The target is a BON domain-containing protein from Cupriavidus. The site in question spans a helix, a loop and a neighbouring strand, offering hydrophobic side chains alongside exposed backbone.

Target sequence: METVKRLLSDSAITIKVRVELIAAKGLDSTGIKVSTNNGVVHLGGKVKNDNDHLAALKAAVSVTGVDTVDDEMQVGG

The binder is a nanobody, numbered sequentially along its chain, which starts as: QVQLVESGGGLVQAGGSLRLSCAASGRPGSVLATGWFRQAPGKEREIVGAIEWYSDNTYYADSVRGRVTISRDYAQNTVYLQMNSLKPEDTAVYYCAATKRRLNPAKYSPSTMDYWGQGTQVTVSS

Here is the predicted structure of the unmutated complex.
């Protein structure tokens, strides 16, 4: 039963999350690290402010197949 | 790790209003939804409503239809439950809870929440 409801592979989820991060208007996504394990998206790296942090989270959560987000991003500046 | 603290409970007259707050601390960026639950004496804990953190989507139980509003302040990591037109049957301990999991609205239940606050008492007198 572990895969019945899963629509995308982890690698496909990672690609889609990266696409959404690049497409997010006004977000500098170059410092953001993305990986996915069993539907858990791990976000790491640096974002420059709280607005970018929120935009990155919104982009990742918007992807079909993302079950959870493990947010390790650092807000720097 | 996320800690949740409710505030704003108390005694209010029937017909009155009350706003509860649920402040999140720790690393709450992994939270995907916050739910408000309540437990009246002798009853099971039940959903009041929920808000998805990264969308505009809210969900409300039929028992509170049209009388409650849930909102979120990202900057303060706080979720609010505004309750209006309060009735004696709204008397309960109110809990906020949070989940790191994507859930359909039908799946918001005590068993699907990952973090819980300690609760705040709301008492509605006639």
């Amino acid at each position: 039963m572990e895969t019945v409801k899963r629509l995308l592979s982890d690698s496909a989820i990672t690609i889609k999350v990266r696409v959404e991060l690049i497409a997010a208007k006004g977000l500098d996504s170059t410092g953001i690290k993305v990986s996915t394990n069993n539907g858990v998206v791990h976000l790491g790296g640096k974002v420059k402010n709280d607005n970018d942090h929120l935009a990155a989270l919104k982009a990742a959560v918007s992807v079909t197949g993302v079950d959870t987000v493990d947010d390790e991003m650092q807000v720097g500046g | 790790q996320v800690q949740l603290v409710e505030s704003g409970g108390g005694l209010v007259q029937a017909g009155g209003s009350l706003r509860l707050s649920c402040a999140a601390s720790g690393r709450p960026g992994s939270v995907l939804a916050t739910g408000w639950f309540r437990q009246a004496p002798g009853k099971e804990r039940e959903i009041v409503g929920a808000i998805e953190w990264y969308s505009d989507n809210t969900y409300y139980a039929d028992s509170v239809r049209g009388r409650v509003t849930i909102s979120r302040d990202y900057a303060q990591n706080t979720v609010y439950l505004q309750m209006n037109s309060l009735k004696p049957e709204d008397t309960a301990v109110y809990y906020c809870a949070a989940t790191k999991r994507r859930l359909n609205p039908a799946k918001y239940s005590p068993s699907t929440m990952d973090y819980w606050g300690q609760g705040t008492q709301v008492t509605v007198s006639s």

All structures and binding outcomes here are computed, and none has been checked by experiment.

Initially, the binder's Tyr54 in CDR2 lies against target Leu54, Leu57 and Lys58, while framework Tyr74 hydrogen-bonds to target His53. In CDR1, Arg27 forms a salt bridge with target Glu72, and Ser30 bonds to the backbone of target Val69 and Asp71. In CDR3, Arg101 rests on target Thr68, and Arg102 engages the backbone of target Val61 and Asp67. Each variant is compared with the parent sequence, the best so far, and is carried forward only if it does better.

The way I see it, T58I/A106G is a large gain for predicted binding. Neither binder position, in CDR2 and CDR3 respectively, steadily touches the target before or after. Binder Leu32 now meets target Val69, and Tyr74 loses its bond to target His53, so the effect may be indirect, through loop shape. Both replacements enter the parent sequence.

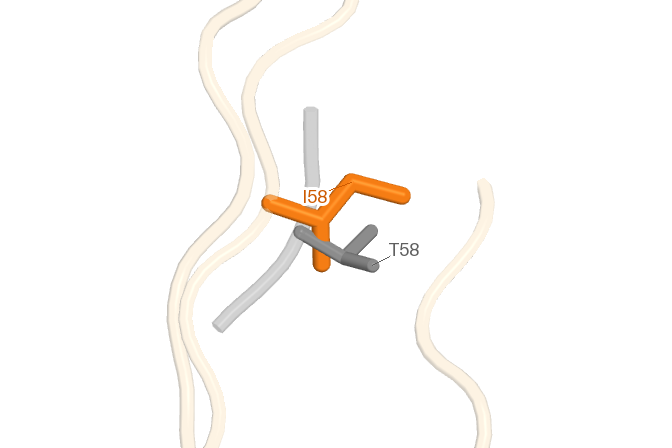
T58I, with no target residue near enough to draw; close-ups show old side chains gray, new ones orange and target residues blue. Only one of the repeated predictions is pictured each time, with dashes for its possible hydrogen bonds; the text counts only contacts that most of the models share.

With G29S/Y54G, the binder's modelled hold on the target loosens sharply, and no reliable pose emerges. Gly29 only grazed the target, whereas Tyr54 covered target Leu54, Leu57, Lys58 and Val61. Stripping the ring from that largely hydrophobic patch is the likelier cause.

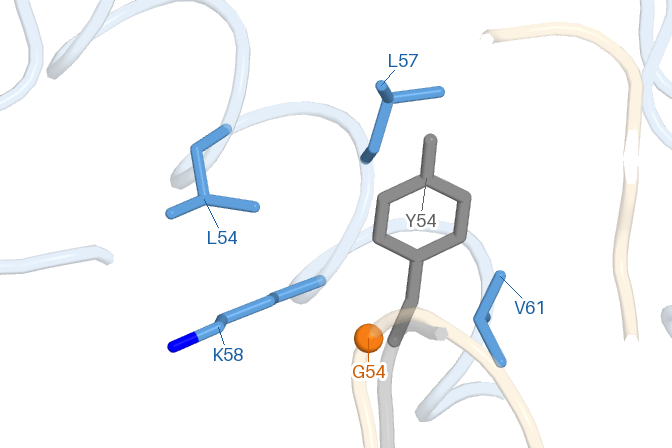
Y54G, overlaid on the parent's pose, with target Leu54, Leu57, Lys58 and Val61.

Bottom line on S30A/Y54F: much poorer predicted binding. Phe54 keeps the tyrosine's helix contacts, but Ala30 has no hydroxyl to bond to the backbone of target Val69 and Asp71. Binder Leu32 and Arg102 also lose packing. Either missing hydroxyl could be responsible.

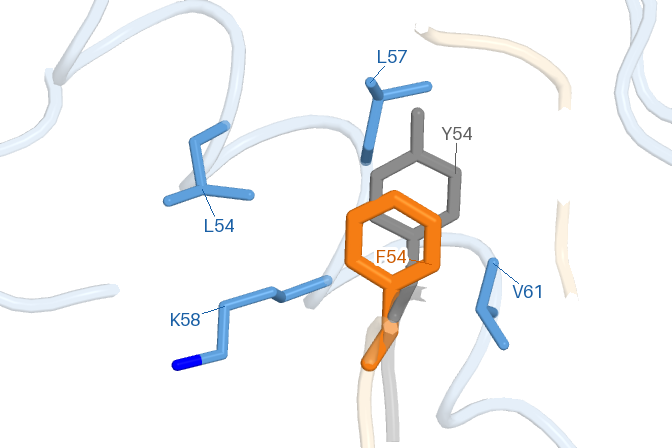
Y54F beside target Leu54, Leu57, Lys58 and Val61.

Upon S30N/L32M, the complex is predicted to form more readily. Asn30 keeps the bond to target Asp71's backbone but not Val69's, and Met32 stays on target Val69 while leaving Thr68. Binder Arg102 gains a bond to the backbone of target Val66, so perhaps the flexible methionine lets CDR3 settle better. This becomes the parent sequence.

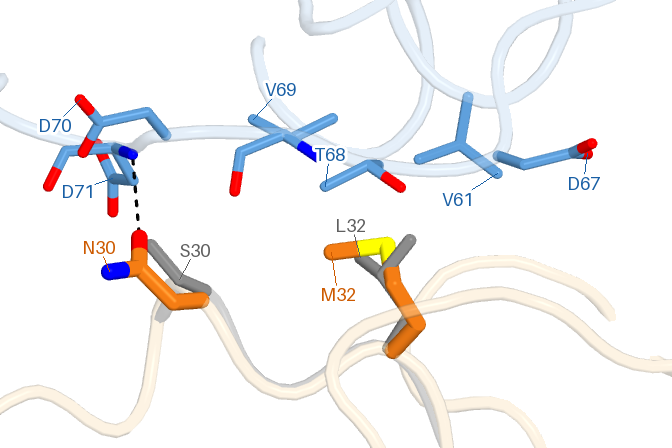
S30N/L32M with target Val61 and Asp67 through Asp71.

Relative to the parent sequence, N30S/R102N makes a far poorer binder in the model, with no dependable pose. Ser30 worked earlier, so suspicion falls on Asn102, probably too short to reproduce the arginine's bonds to the backbone of target Val61 and Val66.

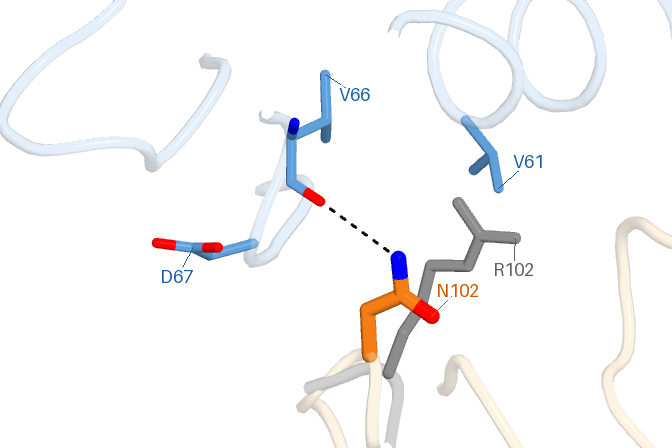
R102N near target Val61, Val66 and Asp67.

I read G29F/R102A as a large loss for predicted binding, and the pose is uncertain. Alanine removes the guanidinium that bonded to the target's loop, while phenylalanine adds bulk where Gly29 skimmed target Leu57 and Asp71. Both could hurt.

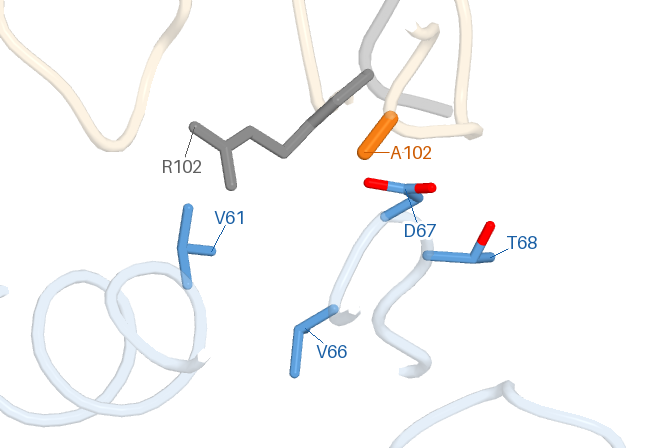
R102A, overlaid on the parent's pose, with target Val61, Val66, Asp67 and Thr68.

With G29Y/R102H, the predicted hold weakens greatly, leaving no credible placement. Histidine can donate hydrogen bonds but lacks arginine's reach toward target Val61 and Val66, and another ring at binder position 29 confounds the comparison.

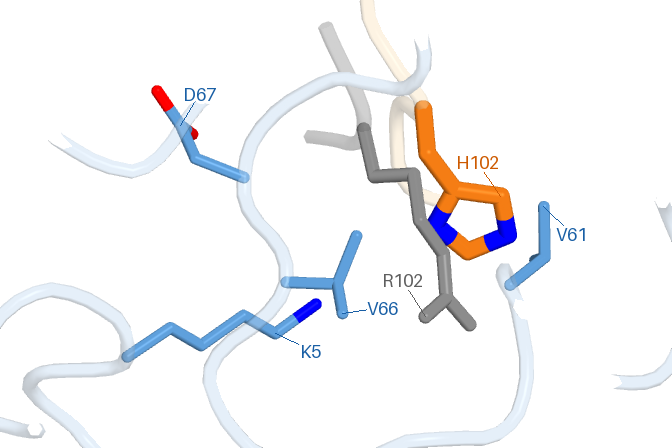
R102H with target Lys5, Val61, Val66 and Asp67.

The bottom line on G29S/N30G is improved predicted binding. Ser29 packs against target Asp71 and hydrogen-bonds to it, while Gly30 gives up the asparagine's backbone bond and only brushes target Val69. Binder Arg27 loses its salt bridge to target Glu72. The polar anchor effectively moves one residue along CDR1, perhaps helped by glycine's flexibility. Both replacements join the parent sequence.

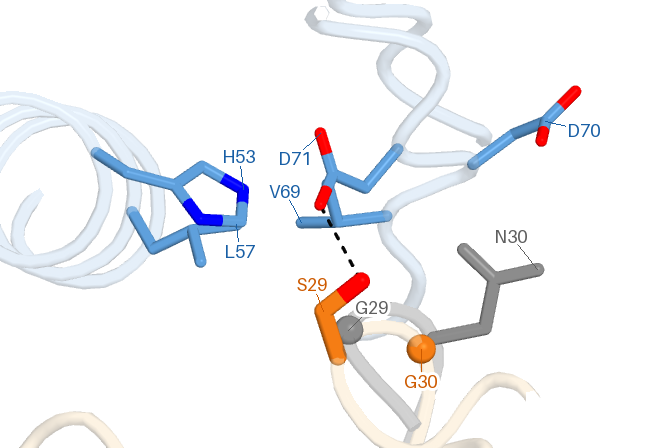
G29S/N30G with target His53, Leu57, Val69, Asp70 and Asp71.

After M32F/Y54L, the modelled complex forms far less readily and has no settled pose. A rigid ring replaces the methionine on target Val69, and leucine replaces the broad aromatic face on the helix. Both remain hydrophobic, which suggests that shape matters too.

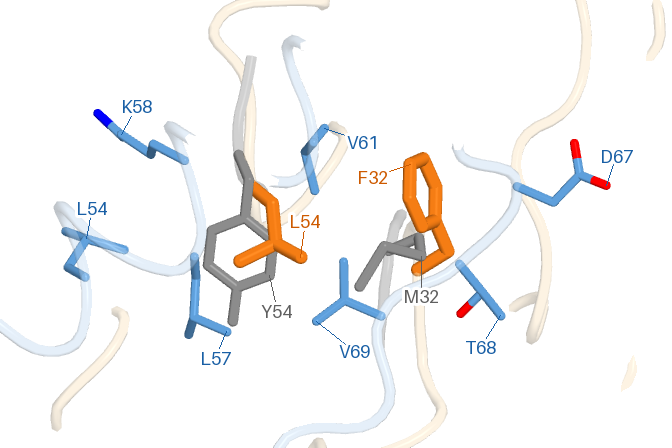
M32F/Y54L with target Leu54, Leu57, Lys58, Val61 and Val69.

Compared with the parent sequence, R27E/M32K is predicted to bind much more poorly, without a trustworthy pose. Arg27 only grazed target Asp71, but glutamate could be repelled by this acidic strand. Lysine, meanwhile, brings charge where Met32 met hydrophobic target Val69.

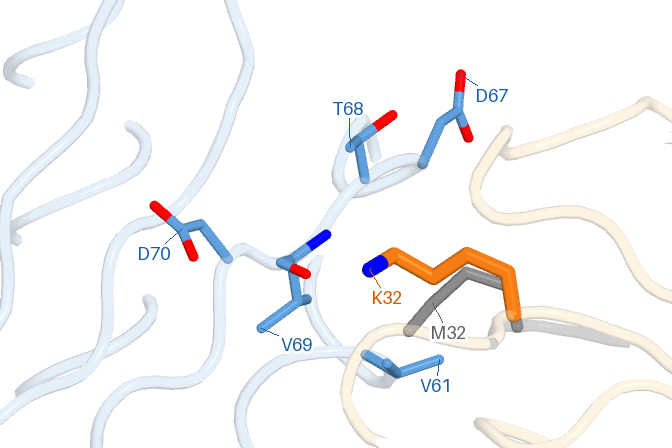
M32K, overlaid on the parent's pose, with target Val61 and Asp67 through Asp70.

To my eye, S29V/Y54F is a major loss for computed binding. Val29 cannot make the serine's hydrogen bond and scarcely reaches target Asp71. Phe54 retains the helix contacts, though the pose shifts. The lost bond is a plausible cause, but phenylalanine has again been tested only alongside another change.

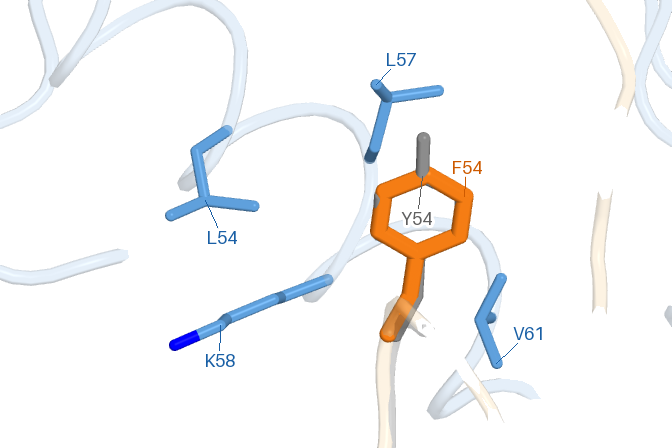
Y54F against target Leu54, Leu57, Lys58 and Val61.

With Y54R/R102A, the modelled grip slackens drastically and the binder cannot be placed reliably. Arg54 brings positive charge to a hydrophobic patch beside target Lys58, while Ala102 has no side-chain donor for the backbone of target Val61 and Val66.

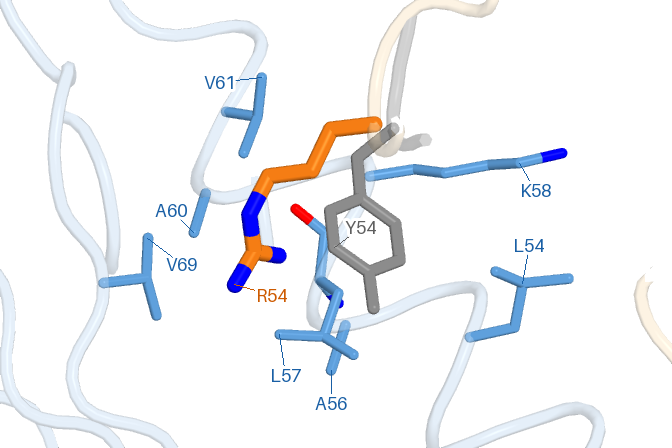
Y54R, overlaid on the parent's pose, with target residues including Leu54, Leu57, Lys58 and Val61.

The verdict on Y54H/R102L is far poorer predicted binding, with no convincing pose. Histidine offers the target helix a smaller, more polar ring. Leucine might mimic arginine's packing on target Val61, but cannot supply its side-chain hydrogen bonds.

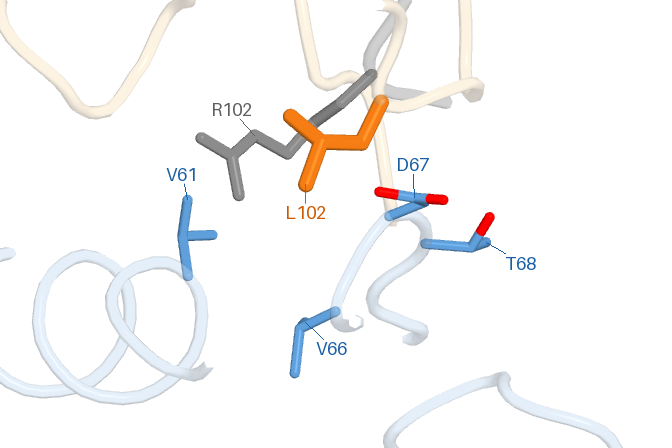
R102L, overlaid on the parent's pose, with target Val61, Val66, Asp67 and Thr68.

Upon S29L/M32L, the complex is expected to form much less readily, and its pose is unresolved. Leu32 sat on target Val69 in earlier designs, so I suspect Leu29, which puts a bulky hydrocarbon where serine bonded to target Asp71.

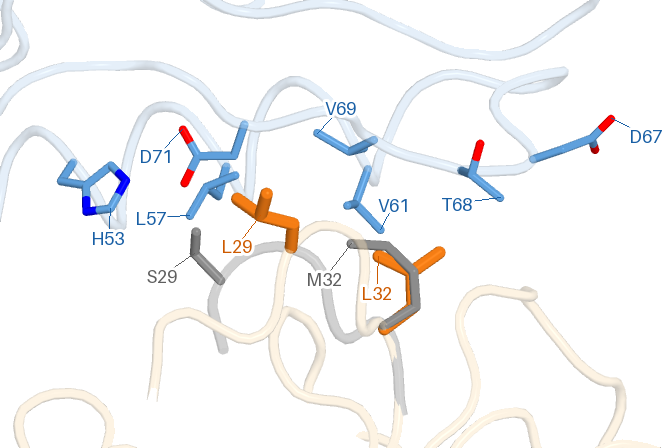
S29L/M32L with target residues including Leu57, Val61, Val69 and Asp71.

Against the parent sequence, M32H/R102V gives a far weaker predicted binder, lacking any firm pose. Histidine is a polar substitute for the methionine on target Val69, and short, nonpolar valine cannot reproduce arginine's bonds to the target backbone.

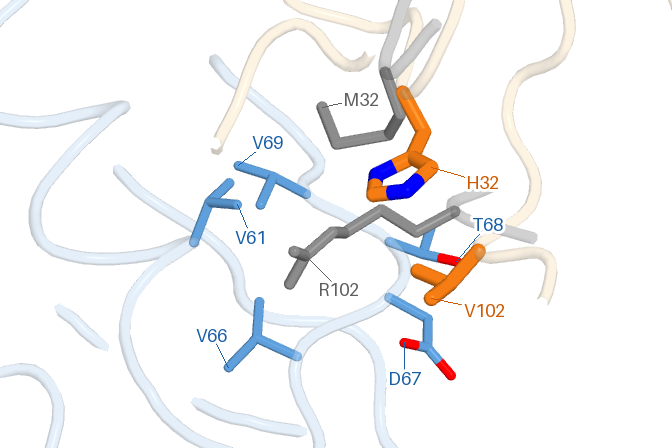
M32H/R102V, overlaid on the parent's pose, with target Val61 and Val66 through Val69.

As I see it, R101H/R102S is a plain loss for predicted binding. Arg101 only skimmed target Asp67 and Thr68; His101 packs on both and bonds to Asp67. Ser102 keeps the backbone pairing with Asp67 and bonds to it through its own main chain, but loses target Val61 and Val66. Binder Met32 now touches Val61. The new contacts apparently compensate only in part.

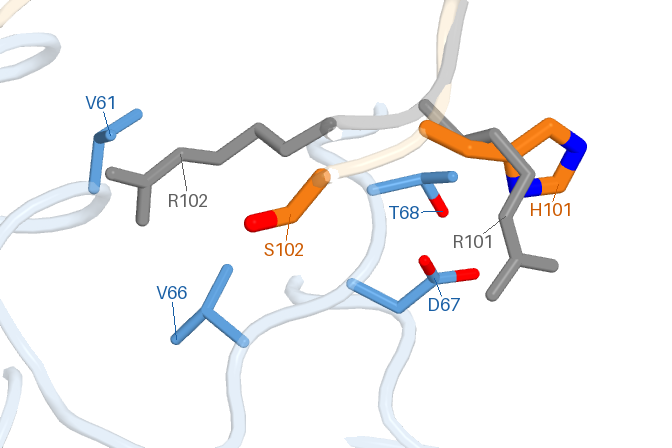
R101H/R102S with target Val61, Val66, Asp67 and Thr68.

With Y54D/R102S, the computed hold loosens severely, and no clear pose remains. Ser102 still allowed docking alongside His101 and Tyr54, so the small, charged aspartate facing target Leu54 and Leu57 probably adds to the damage.

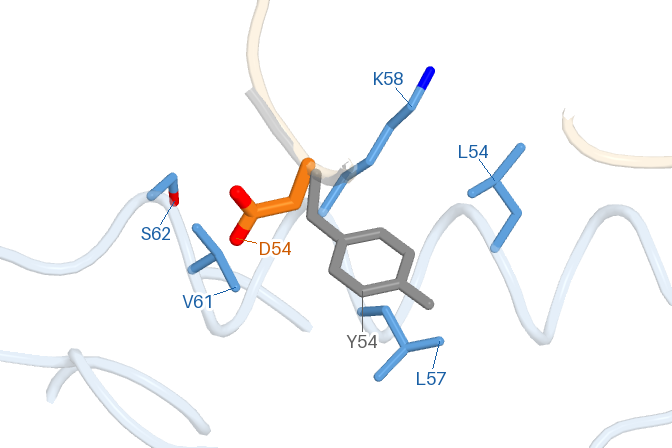
Y54D, overlaid on the parent's pose, with target Leu54, Leu57, Lys58, Val61 and Ser62.

Bottom line on M32Y/Y54I: much worse predicted binding and no dependable pose. Tyrosine may crowd target Val69 where methionine fitted, and branched isoleucine is unlikely to cover the helix as the flat ring did.

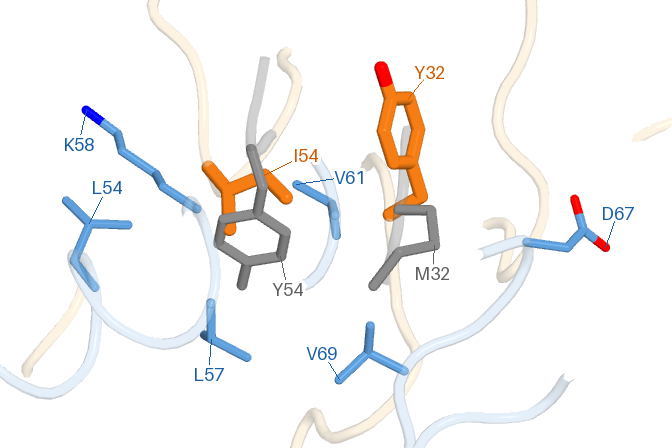
M32Y/Y54I with target Leu54, Leu57, Lys58, Val61, Asp67 and Val69.

Following M32L/R101F, the modelled complex forms far less readily. Phe101 packs on target Thr68, and binder Lys100 gains a bond to it through its own backbone. However, Leu32 only brushes target Val69 and its neighbours, and Arg102 loses its bond to target Val66 and its packing on Asp67. That bond first appeared with Met32, hinting that the methionine supports Arg102, though Phe101 could also disturb it.

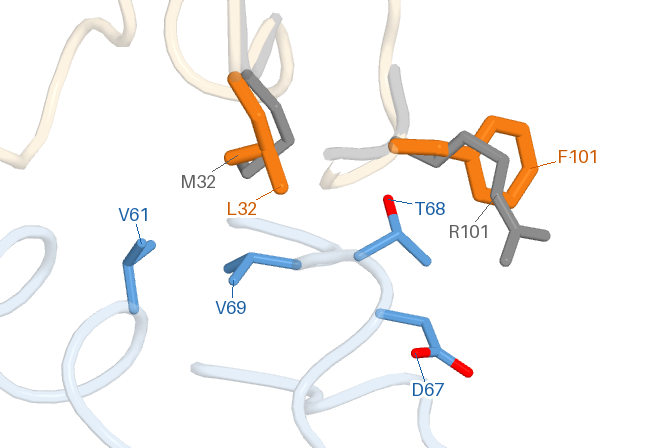
M32L/R101F with target Val61, Asp67, Thr68 and Val69.

The best design carries G29S/S30G/L32M/T58I/A106G. It is predicted to bind far better than the starting nanobody, with a confidently modelled interface.

Its sequence is: QVQLVESGGGLVQAGGSLRLSCAASGRPSGVMATGWFRQAPGKEREIVGAIEWYSDNIYYADSVRGRVTISRDYAQNTVYLQMNSLKPEDTAVYYCAATKRRLNPGKYSPSTMDYWGQGTQVTVSS

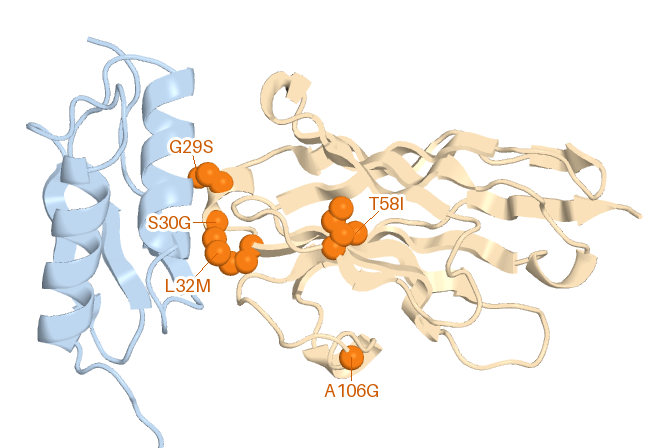
The final complex, with the target pale blue, the binder pale orange and side chains that differ from the start as orange spheres.

The predictions favor a binder that covers the helix and hydrogen-bonds along the adjoining loop and strand. Target Leu54, Leu57, Lys58 and Val61 suit a broad aromatic side chain, binder Tyr54, flanked by Tyr74. The backbone of target Val61 and Val66 suits the long hydrogen-bond donor Arg102, whose main chain also pairs with target Asp67. Target Val69 suits a flexible hydrophobe such as Met32, and target Asp71 a small polar partner such as Ser29, here followed by glycine. Ile58 and Gly106 are worth keeping together, although neither steadily contacts the target.

The predictions disfavor replacing Tyr54, even with phenylalanine, shortening Arg102, placing rings or charge at binder position 32, and putting hydrophobic or bulky side chains at 29. Because every variant changes two positions, these preferences are inferences from recurring patterns rather than isolated effects.